# Substitutions in a nanobody designed against a Devosia RelE/ParE family toxin

Target, a type II toxin-antitoxin system RelE/ParE family toxin from Devosia: MKQRSVILLESAKRDLRDLTIWLAKEVSPAVARRYVDNVQSRIATLHLGAERGTIRDAGRALRVIGILPRTSLVFSVDDSHVYILRVLHGGQLFEFDDGDDQVDP

Starting nanobody (VHH), numbered sequentially along the chain: EVQLVESGGGVVQPGGSLRLSCVASRITISSNAMAWYRQTPGNQRDWLATIISETFIRYADSVKGRFTVSRDNAKNTVYLQMNSLRPEDTALYYCRDYNYGYWGQGTLVTVSS

Predicted structure:
């Protein structure tokens, strides 16, 4: 397997911040920390075997994988990097080129 | 508020060239996956090119070799250089931010004798 550096784009960092704030408010700070730590651990696994998941755009640039029951990643892969574009939770929507329906874990 | 503003469209003869610009506000294009599309009346938008990084650039077969996407991070601008233009390239051209799904309002390119 190729090894790659995993890079969170600013949009993905914002998604994680928003998820943390939402969980801390709706459940508890402890639950939010544990859940977001788990999400970050799953993201880190993409340094190996990142060419997985469903290709979901006309340019074949974007991939989607469910990493937890209610959390999906939108990401792209080149020879040396994995770029995490979004961390989607619950019913959050991401518009894809191929006319597919919304991404929902 | 995130805005994408395309410019540079116009009327050009077949075989000519145009450079389109997409200026972004409230997002940093060097941190985002950016794309160009075009649309003719009655049809869906067609993907043309995507740039994610300096090493990850993709083109649709219909424009490969004729169009080049690039960006200038200092100006927060994505470009589409269009060469060897043909009448079938006549369309409304859009830039798009994949990270959030924002679209610009488009710039019209007309290729006619």
């Amino acid at each position: 397997m190729k090894q790659r550096s995993v890079i969170l784009l600013e949009s993905a960092k914002r998604d994680l911040r928003d998820l943390t704030i939402w969980l801390a408010k709706e459940v508890s700070p402890a639950v939010a920390r544990r859940y977001v730590d788990n999400v970050q651990s799953r993201i880190a696994t993409l340094h190996l075997g990142a060419e997985r998941g469903t290709i979901r755009d006309a340019g074949r640039a974007l991939r989607v994988i469910g990493i937890l029951p209610r959390t999906s990643l939108v990401f792209s892969v080149d020879d040396s990097h994995v770029y995490i574009l979004r961390v989607l939770h619950g019913g959050q929507l991401f518009e894809f080129d191929d006319g597919d329906d919304q991404v929902d874990p | 508020e995130v805005q994408l503003v395309e410019s540079g469209g116009g009327v050009v003869q077949p075989g000519g060239s145009l450079r389109l610009s997409c200026v972004a506000s409230r997002i940093t294009i060097s941190s985002n996956a950016m794309a160009w599309y075009r649309q003719t009346p009655g049809n869906q938008r067609d993907w043309l090119a995507t740039i994610i990084s300096e090493t990850f650039i993709r083109y649709a077969d219909s424009v490969k070799g004729r169009f080049t996407v690039s960006r200038d991070n200092a100006k927060n601008t994505v470009y589409l250089q269009m060469n060897s233009l043909r009448p079938e390239d006549t369309a409304l051209y859009y830039c798009r931010d994949y990270n959030y799904g924002y679209w610009g309002q488009g710039t019209l390119v007309t290729v006619s004798s």

All structures and effects described here were predicted by computation, and none was measured.

Trial 1. Binding was examined for S31→G in CDR1 with F56→N in CDR2, and the prediction was a gain over the starting design. Position 31 only grazed target L9 and E10, before and after. The phenylalanine had rested against target A61, S76 and D78, whereas the smaller, polar asparagine retained only D78. Elsewhere, binder Y37 gained a hydrogen bond to target D98 and binder I52 reached target S76, while binder R96 lost its salt bridge to target E95. These mixed changes did not clearly explain the gain or separate the substitutions. Both were retained in the template, the best design so far, on which each subsequent trial was built.

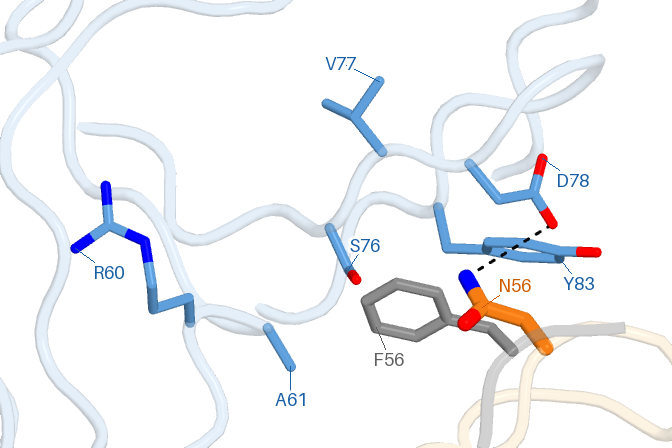
F56→N (old side chain gray, new orange) with target residues (blue) including A61, S76 and D78. Each close-up shows one of several predicted models, with close polar atoms joined by dashes; the text counts only contacts that most of the models share.

Trial 2. The predicted effect of R58→N in CDR2, judged against the template, was a reduction in binding. The arginine had donated hydrogen bonds to the backbone of target R60 and V77 and lain against A61. Asparagine merely brushed G59 and A61, probably because it was too short to reach the same backbone carbonyls.

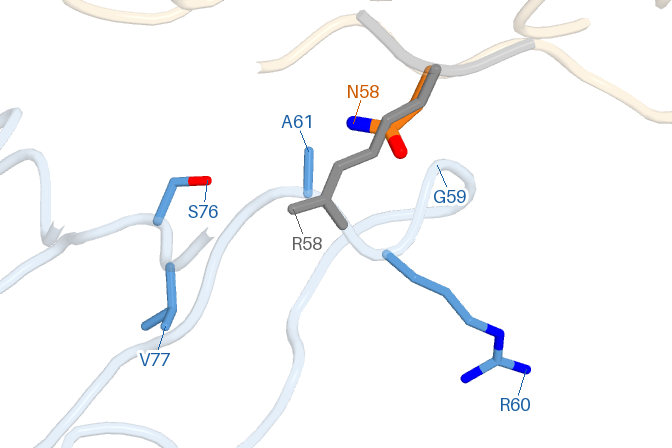
R58→N with target G59, R60, A61 and V77.

Trial 3. Relative to the template, R58→Y was predicted to bind far worse. Tyrosine lay against target R60 and A61 but reproduced none of the arginine's hydrogen bonds, and framework residues Y37 and W47 lost contact with target D98 and A58, respectively. New contacts from binder G31, A33 and R96 did not compensate. Bulk alone thus appeared to be a poor replacement for the guanidinium group.

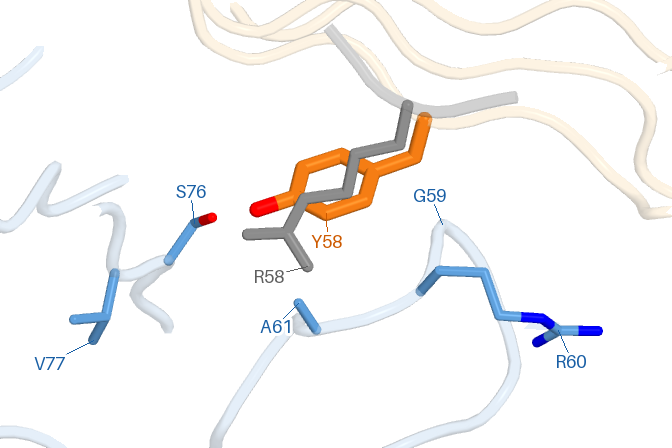
R58→Y with target R60, A61 and V77.

Trial 4. S53→A in CDR2 was examined with R96→Q in CDR3, and the result was a loss of predicted binding. Alanine still touched target Y83 but lacked the hydroxyl that had hydrogen-bonded to it. Binder R96 had rested on target F96, whereas glutamine found no stable partner and removed a positive charge near an acidic loop. Either substitution could have been responsible.

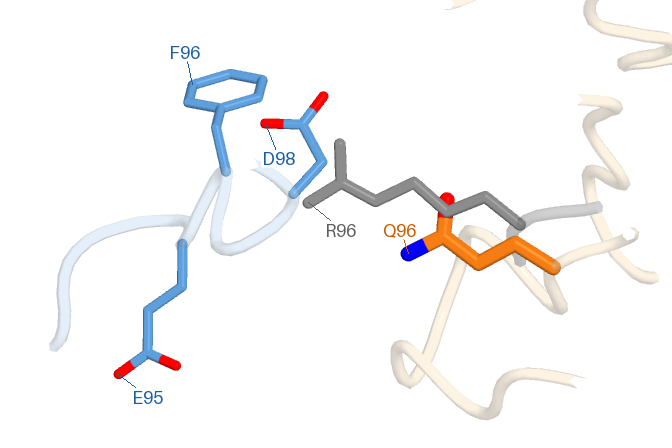
R96→Q with target E95, F96 and D98.

Trial 5. The effect of G31→R on modelled binding was unfavorable. Where glycine had scarcely met the target, arginine packed against helical residue E10 and formed a backbone-to-backbone hydrogen bond with it, though no salt bridge. Binder Y37 switched from target D98 to D97, and binder I52 left target S76. The local contacts did not explain the loss, which may have reflected these more distant adjustments.

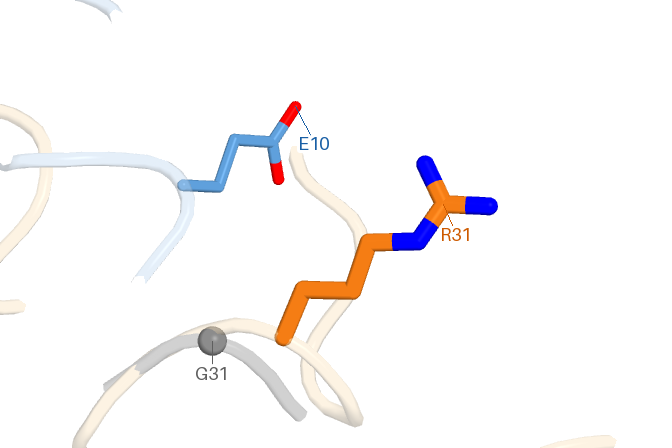
G31→R with target E10.

Trial 6. T55→Y in CDR2 with N99→I in CDR3 was expected to bind far worse than the template. The threonine had lain just within reach of target D78 and Y83. The asparagine had contacted target S11 and L85, hydrogen-bonding to S11 and, through its backbone, to R86. The variant could not be placed reliably on the target, so its contacts were unknown. Crowding by the large ring or the β-branched isoleucine was a possible cause.

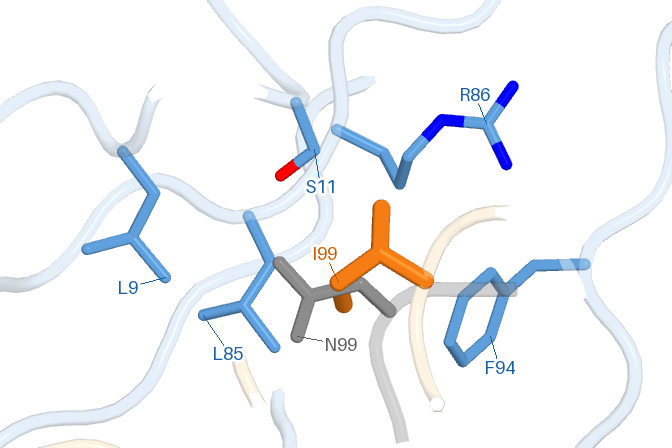
N99→I with target S11, L85 and R86.

Trial 7. Binding was examined for G31→Y with Y98→S in CDR3, and the prediction was a large loss. Binder Y98 had hydrogen-bonded to target D57 and covered L62 and F96, a span that serine would be unlikely to match. Meanwhile, a bulky ring replaced a glycine that had hardly touched the target. No dependable binding arrangement emerged, and the two effects could not be separated.

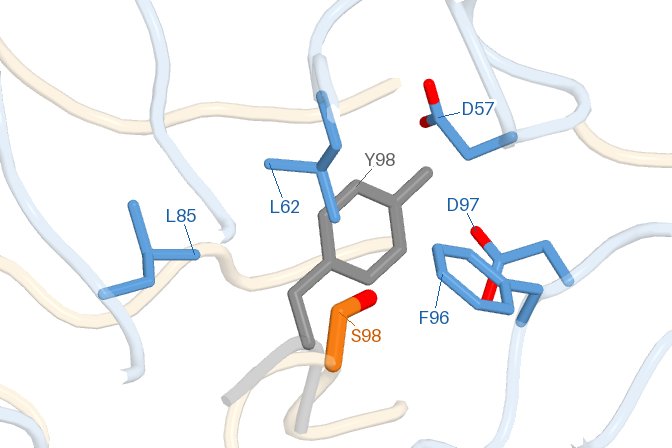
Y98→S with target D57, L62 and F96.

Trial 8. The combined effect of S53→R and R96→G was a reduction in predicted binding. The new arginine kept contact with target Y83 without the serine's hydrogen bond, and glycine gave up the contact with target F96. The nanobody shifted, with its W47 moving from target A58 to R60 and its Y37 leaving target D98. As in trial 4, the result suggested that S53, R96 or both helped to seat the binder.

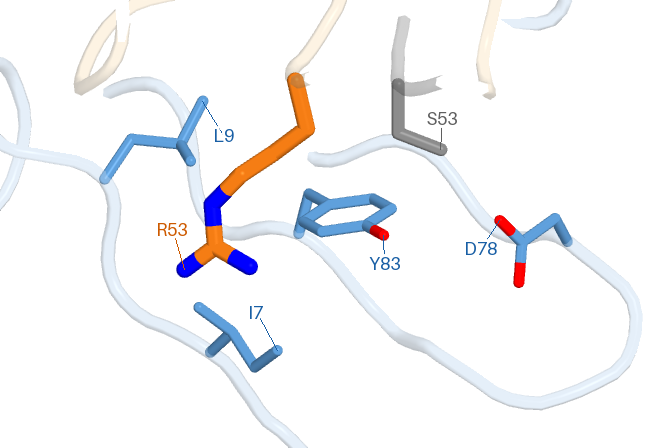
S53→R with target L9, D78 and Y83.

Trial 9. Relative to the template, N99→A was predicted to bind better. Alanine surrendered the hydrogen bond and packing with target S11 but kept the contact with L85 and the backbone hydrogen bond to R86. Binder A33 also settled against target L85. A small nonpolar group may have fitted this hydrophobic strand residue better than an amide, which is costly to desolvate. A99 entered the template.

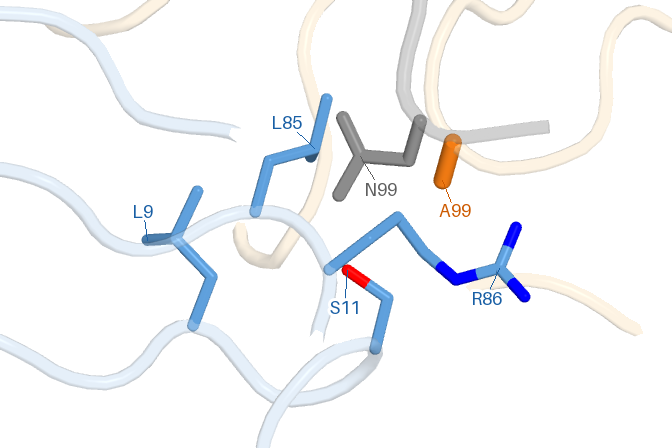
N99→A with target S11, L85 and R86.

Trial 10. N56→L was examined with A99→S, and computed binding fell below that of the template. Leucine exchanged the asparagine's contact with target D78 and its hydrogen bond to S76, present in this template, for packing against S76 and Y83. Serine restored a hydrogen bond to target S11 but left L85. The binder also moved, and its R58 lost the bond to the backbone of target R60. The S11 bond was evidently not enough to offset the combined changes.

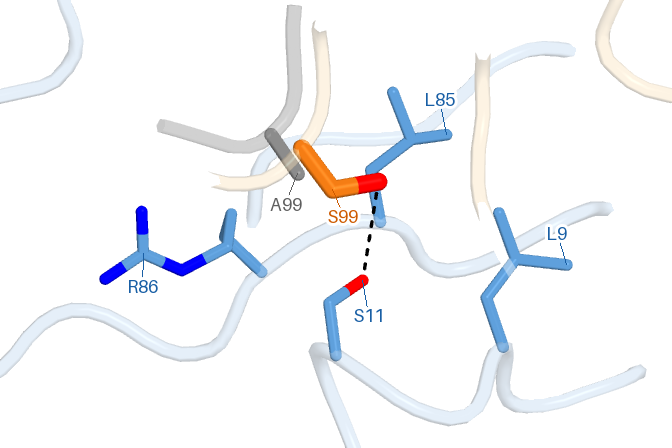
A99→S with target S11, L85 and R86.

Trial 11. The predicted effect of T55→S with Y98→R was an improvement in binding. Position 55 remained peripheral, skimming target D78, Y83 and now H81. The tyrosine had packed against target D57, L62 and F96. Arginine retained L62, formed salt bridges with D57 and D97, and hydrogen-bonded to the backbone of E95. In addition, binder R96 bridged to target E95, binder R58 bonded to target S76, and binder T50 met target A61. Charge complementarity with the acidic loops was a plausible explanation, although neither substitution was tested alone. Both were carried forward.

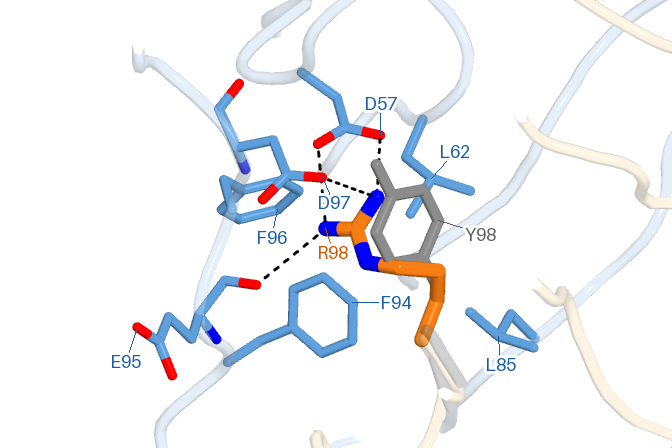
Y98→R with target D57, L62, E95 and D97.

Trial 12. Relative to the new template, G101→P in CDR3 was expected to bind worse. Glycine had made no lasting contact, while proline touched target E95. Binder R98 and A99 also gained packing, but binder G31, T50 and R58 lost interactions with target S11, A61 and S76, respectively. The rigid proline may have altered CDR3 enough to disturb the seating of the other loops.

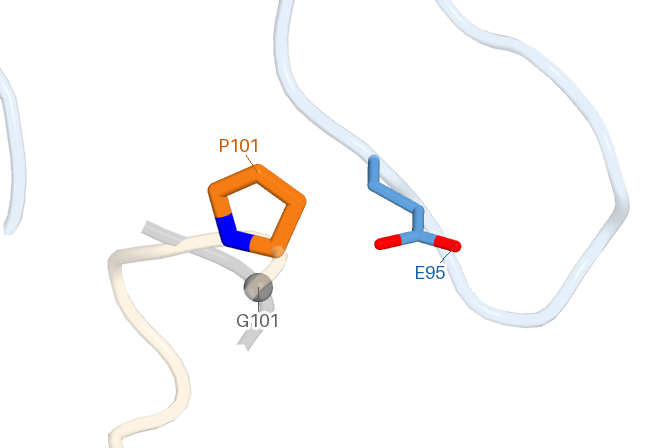
G101→P with target E95.

Trial 13. Binding was examined for R98→Y with A99→S, and a large loss was predicted. Tyrosine hydrogen-bonded to target R60 and lay against R60 and L62, but the salt bridges to D57 and D97 and the bond to the E95 backbone disappeared. Serine again traded target L85 for a hydrogen bond to S11. Both changes removed interactions present in the template, and both may have contributed.

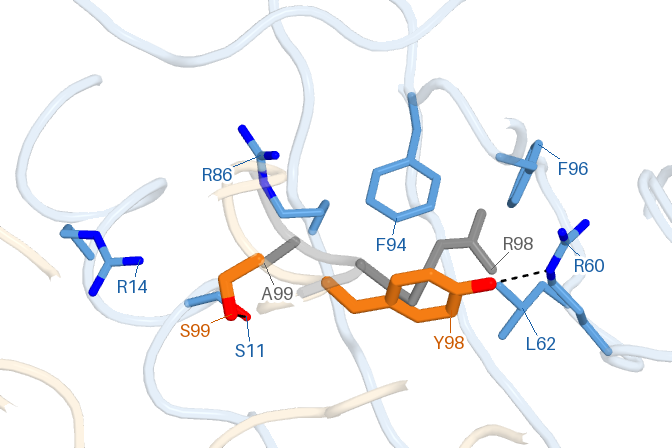
R98→Y and A99→S with target S11, R60, L62 and R86.

Trial 14. The effect of R58→N, now judged against the later template, was again a reduction in predicted binding. Here the arginine had bonded to target S76 and the backbone of G59, R60 and V77, whereas asparagine made only glancing contact with G59 and A61. No other interactions changed, which supported a direct role for this side chain.

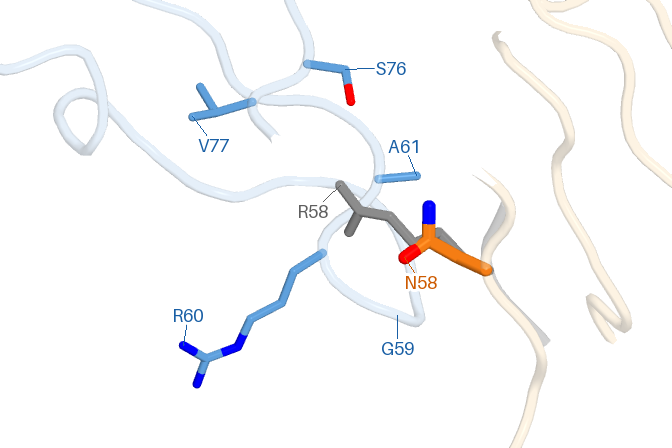
R58→N with target G59, R60, A61, S76 and V77.

Trial 15. R58→F with A99→Q was predicted to bind worse than the template. Phenylalanine preserved the contact with target A61 but could not donate the arginine's hydrogen bonds. Glutamine kept the backbone bond to target R86 yet packed against S11 instead of L85, and binder A33 also left L85. The loss agreed with the other replacements of R58, although the share due to glutamine was unknown.

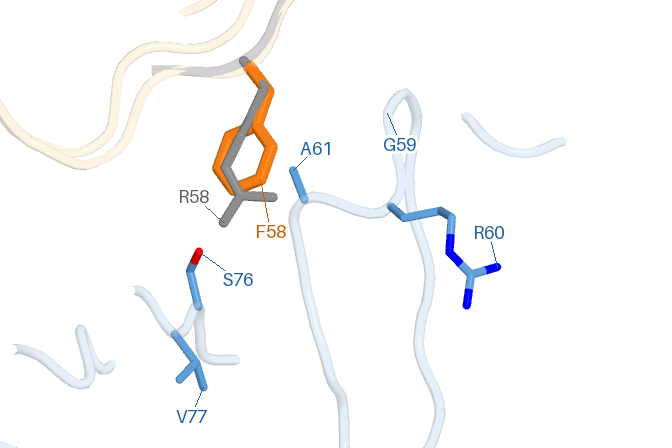
R58→F with target R60, A61, S76 and V77.

Trial 16. R98→L was examined alone, and the result was a loss of modelled binding. Leucine touched only target R60, abandoning the arginine's interactions with D57, L62, E95 and D97. Binder G31, T50 and R58 also lost contacts. This isolated change suggested that a long, positively charged side chain suited the site better than a shorter hydrophobic one.

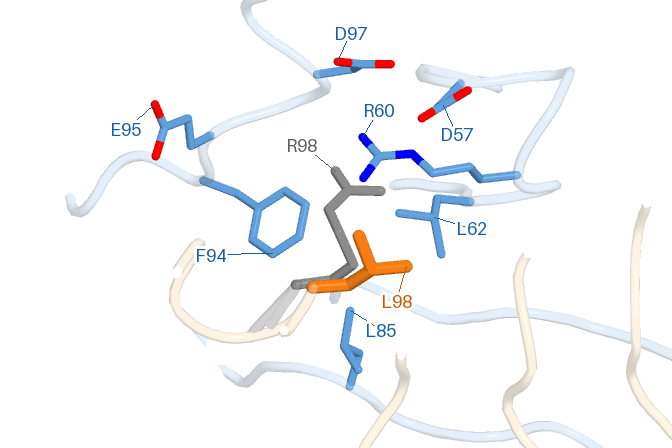
R98→L with target D57, R60, L62, E95 and D97.

Trial 17. The predicted effect of T50→V in CDR2 with R98→L was a reduction in binding. Valine contacted target A58 rather than the threonine's partner A61, and leucine also lay against A58, with the arginine's salt bridges gone. Binder R96 moved from target E95 to D57, and binder Y37 from target D97 to D57. This rearrangement did not rescue R98→L, and the effect of valine alone remained unresolved.

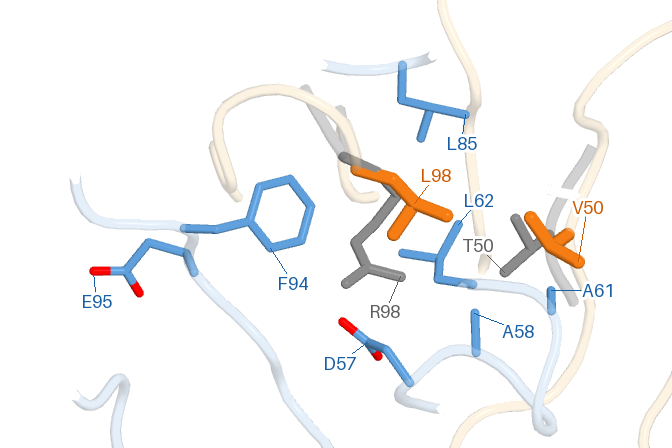
T50→V and R98→L with target D57, A58, A61 and E95.

The best design overall was that of trial 11, carrying S31→G, T55→S, F56→N, Y98→R and N99→A. It had a confidently modelled interface and was predicted to bind far better than the starting design.

Final sequence: EVQLVESGGGVVQPGGSLRLSCVASRITISGNAMAWYRQTPGNQRDWLATIISESNIRYADSVKGRFTVSRDNAKNTVYLQMNSLRPEDTALYYCRDRAYGYWGQGTLVTVSS

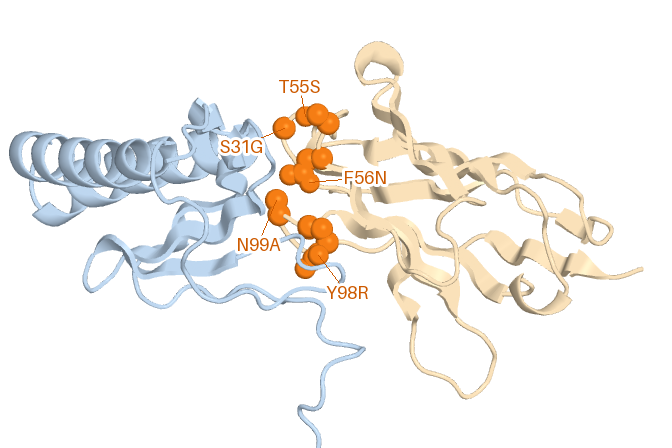
The final complex, with the target pale blue, the binder pale orange and side chains that differ from the start shown as orange spheres.

For this target, the predictions favored two arginine anchors. Binder R58 supplied hydrogen bonds to target S76 and the backbone of G59, R60 and V77, while binder R98, assisted by R96, paired with the acidic surface formed by target D57, E95 and D97. They also favored a small nonpolar residue at binder position 99, packed against target L85 with its backbone bonded to R86. The best design kept compact polar residues at 53 and 56, bonded to target Y83 and S76, and small residues at 31 and 55, although these choices were mostly tested in pairs. Framework residues Y37 and W47 added contacts with target D97 and A58–G59. The predictions disfavored neutral replacements for either anchor, arginine at 31, proline at 101, and variants that gained a side-chain hydrogen bond to target S11 while giving up close packing on L85.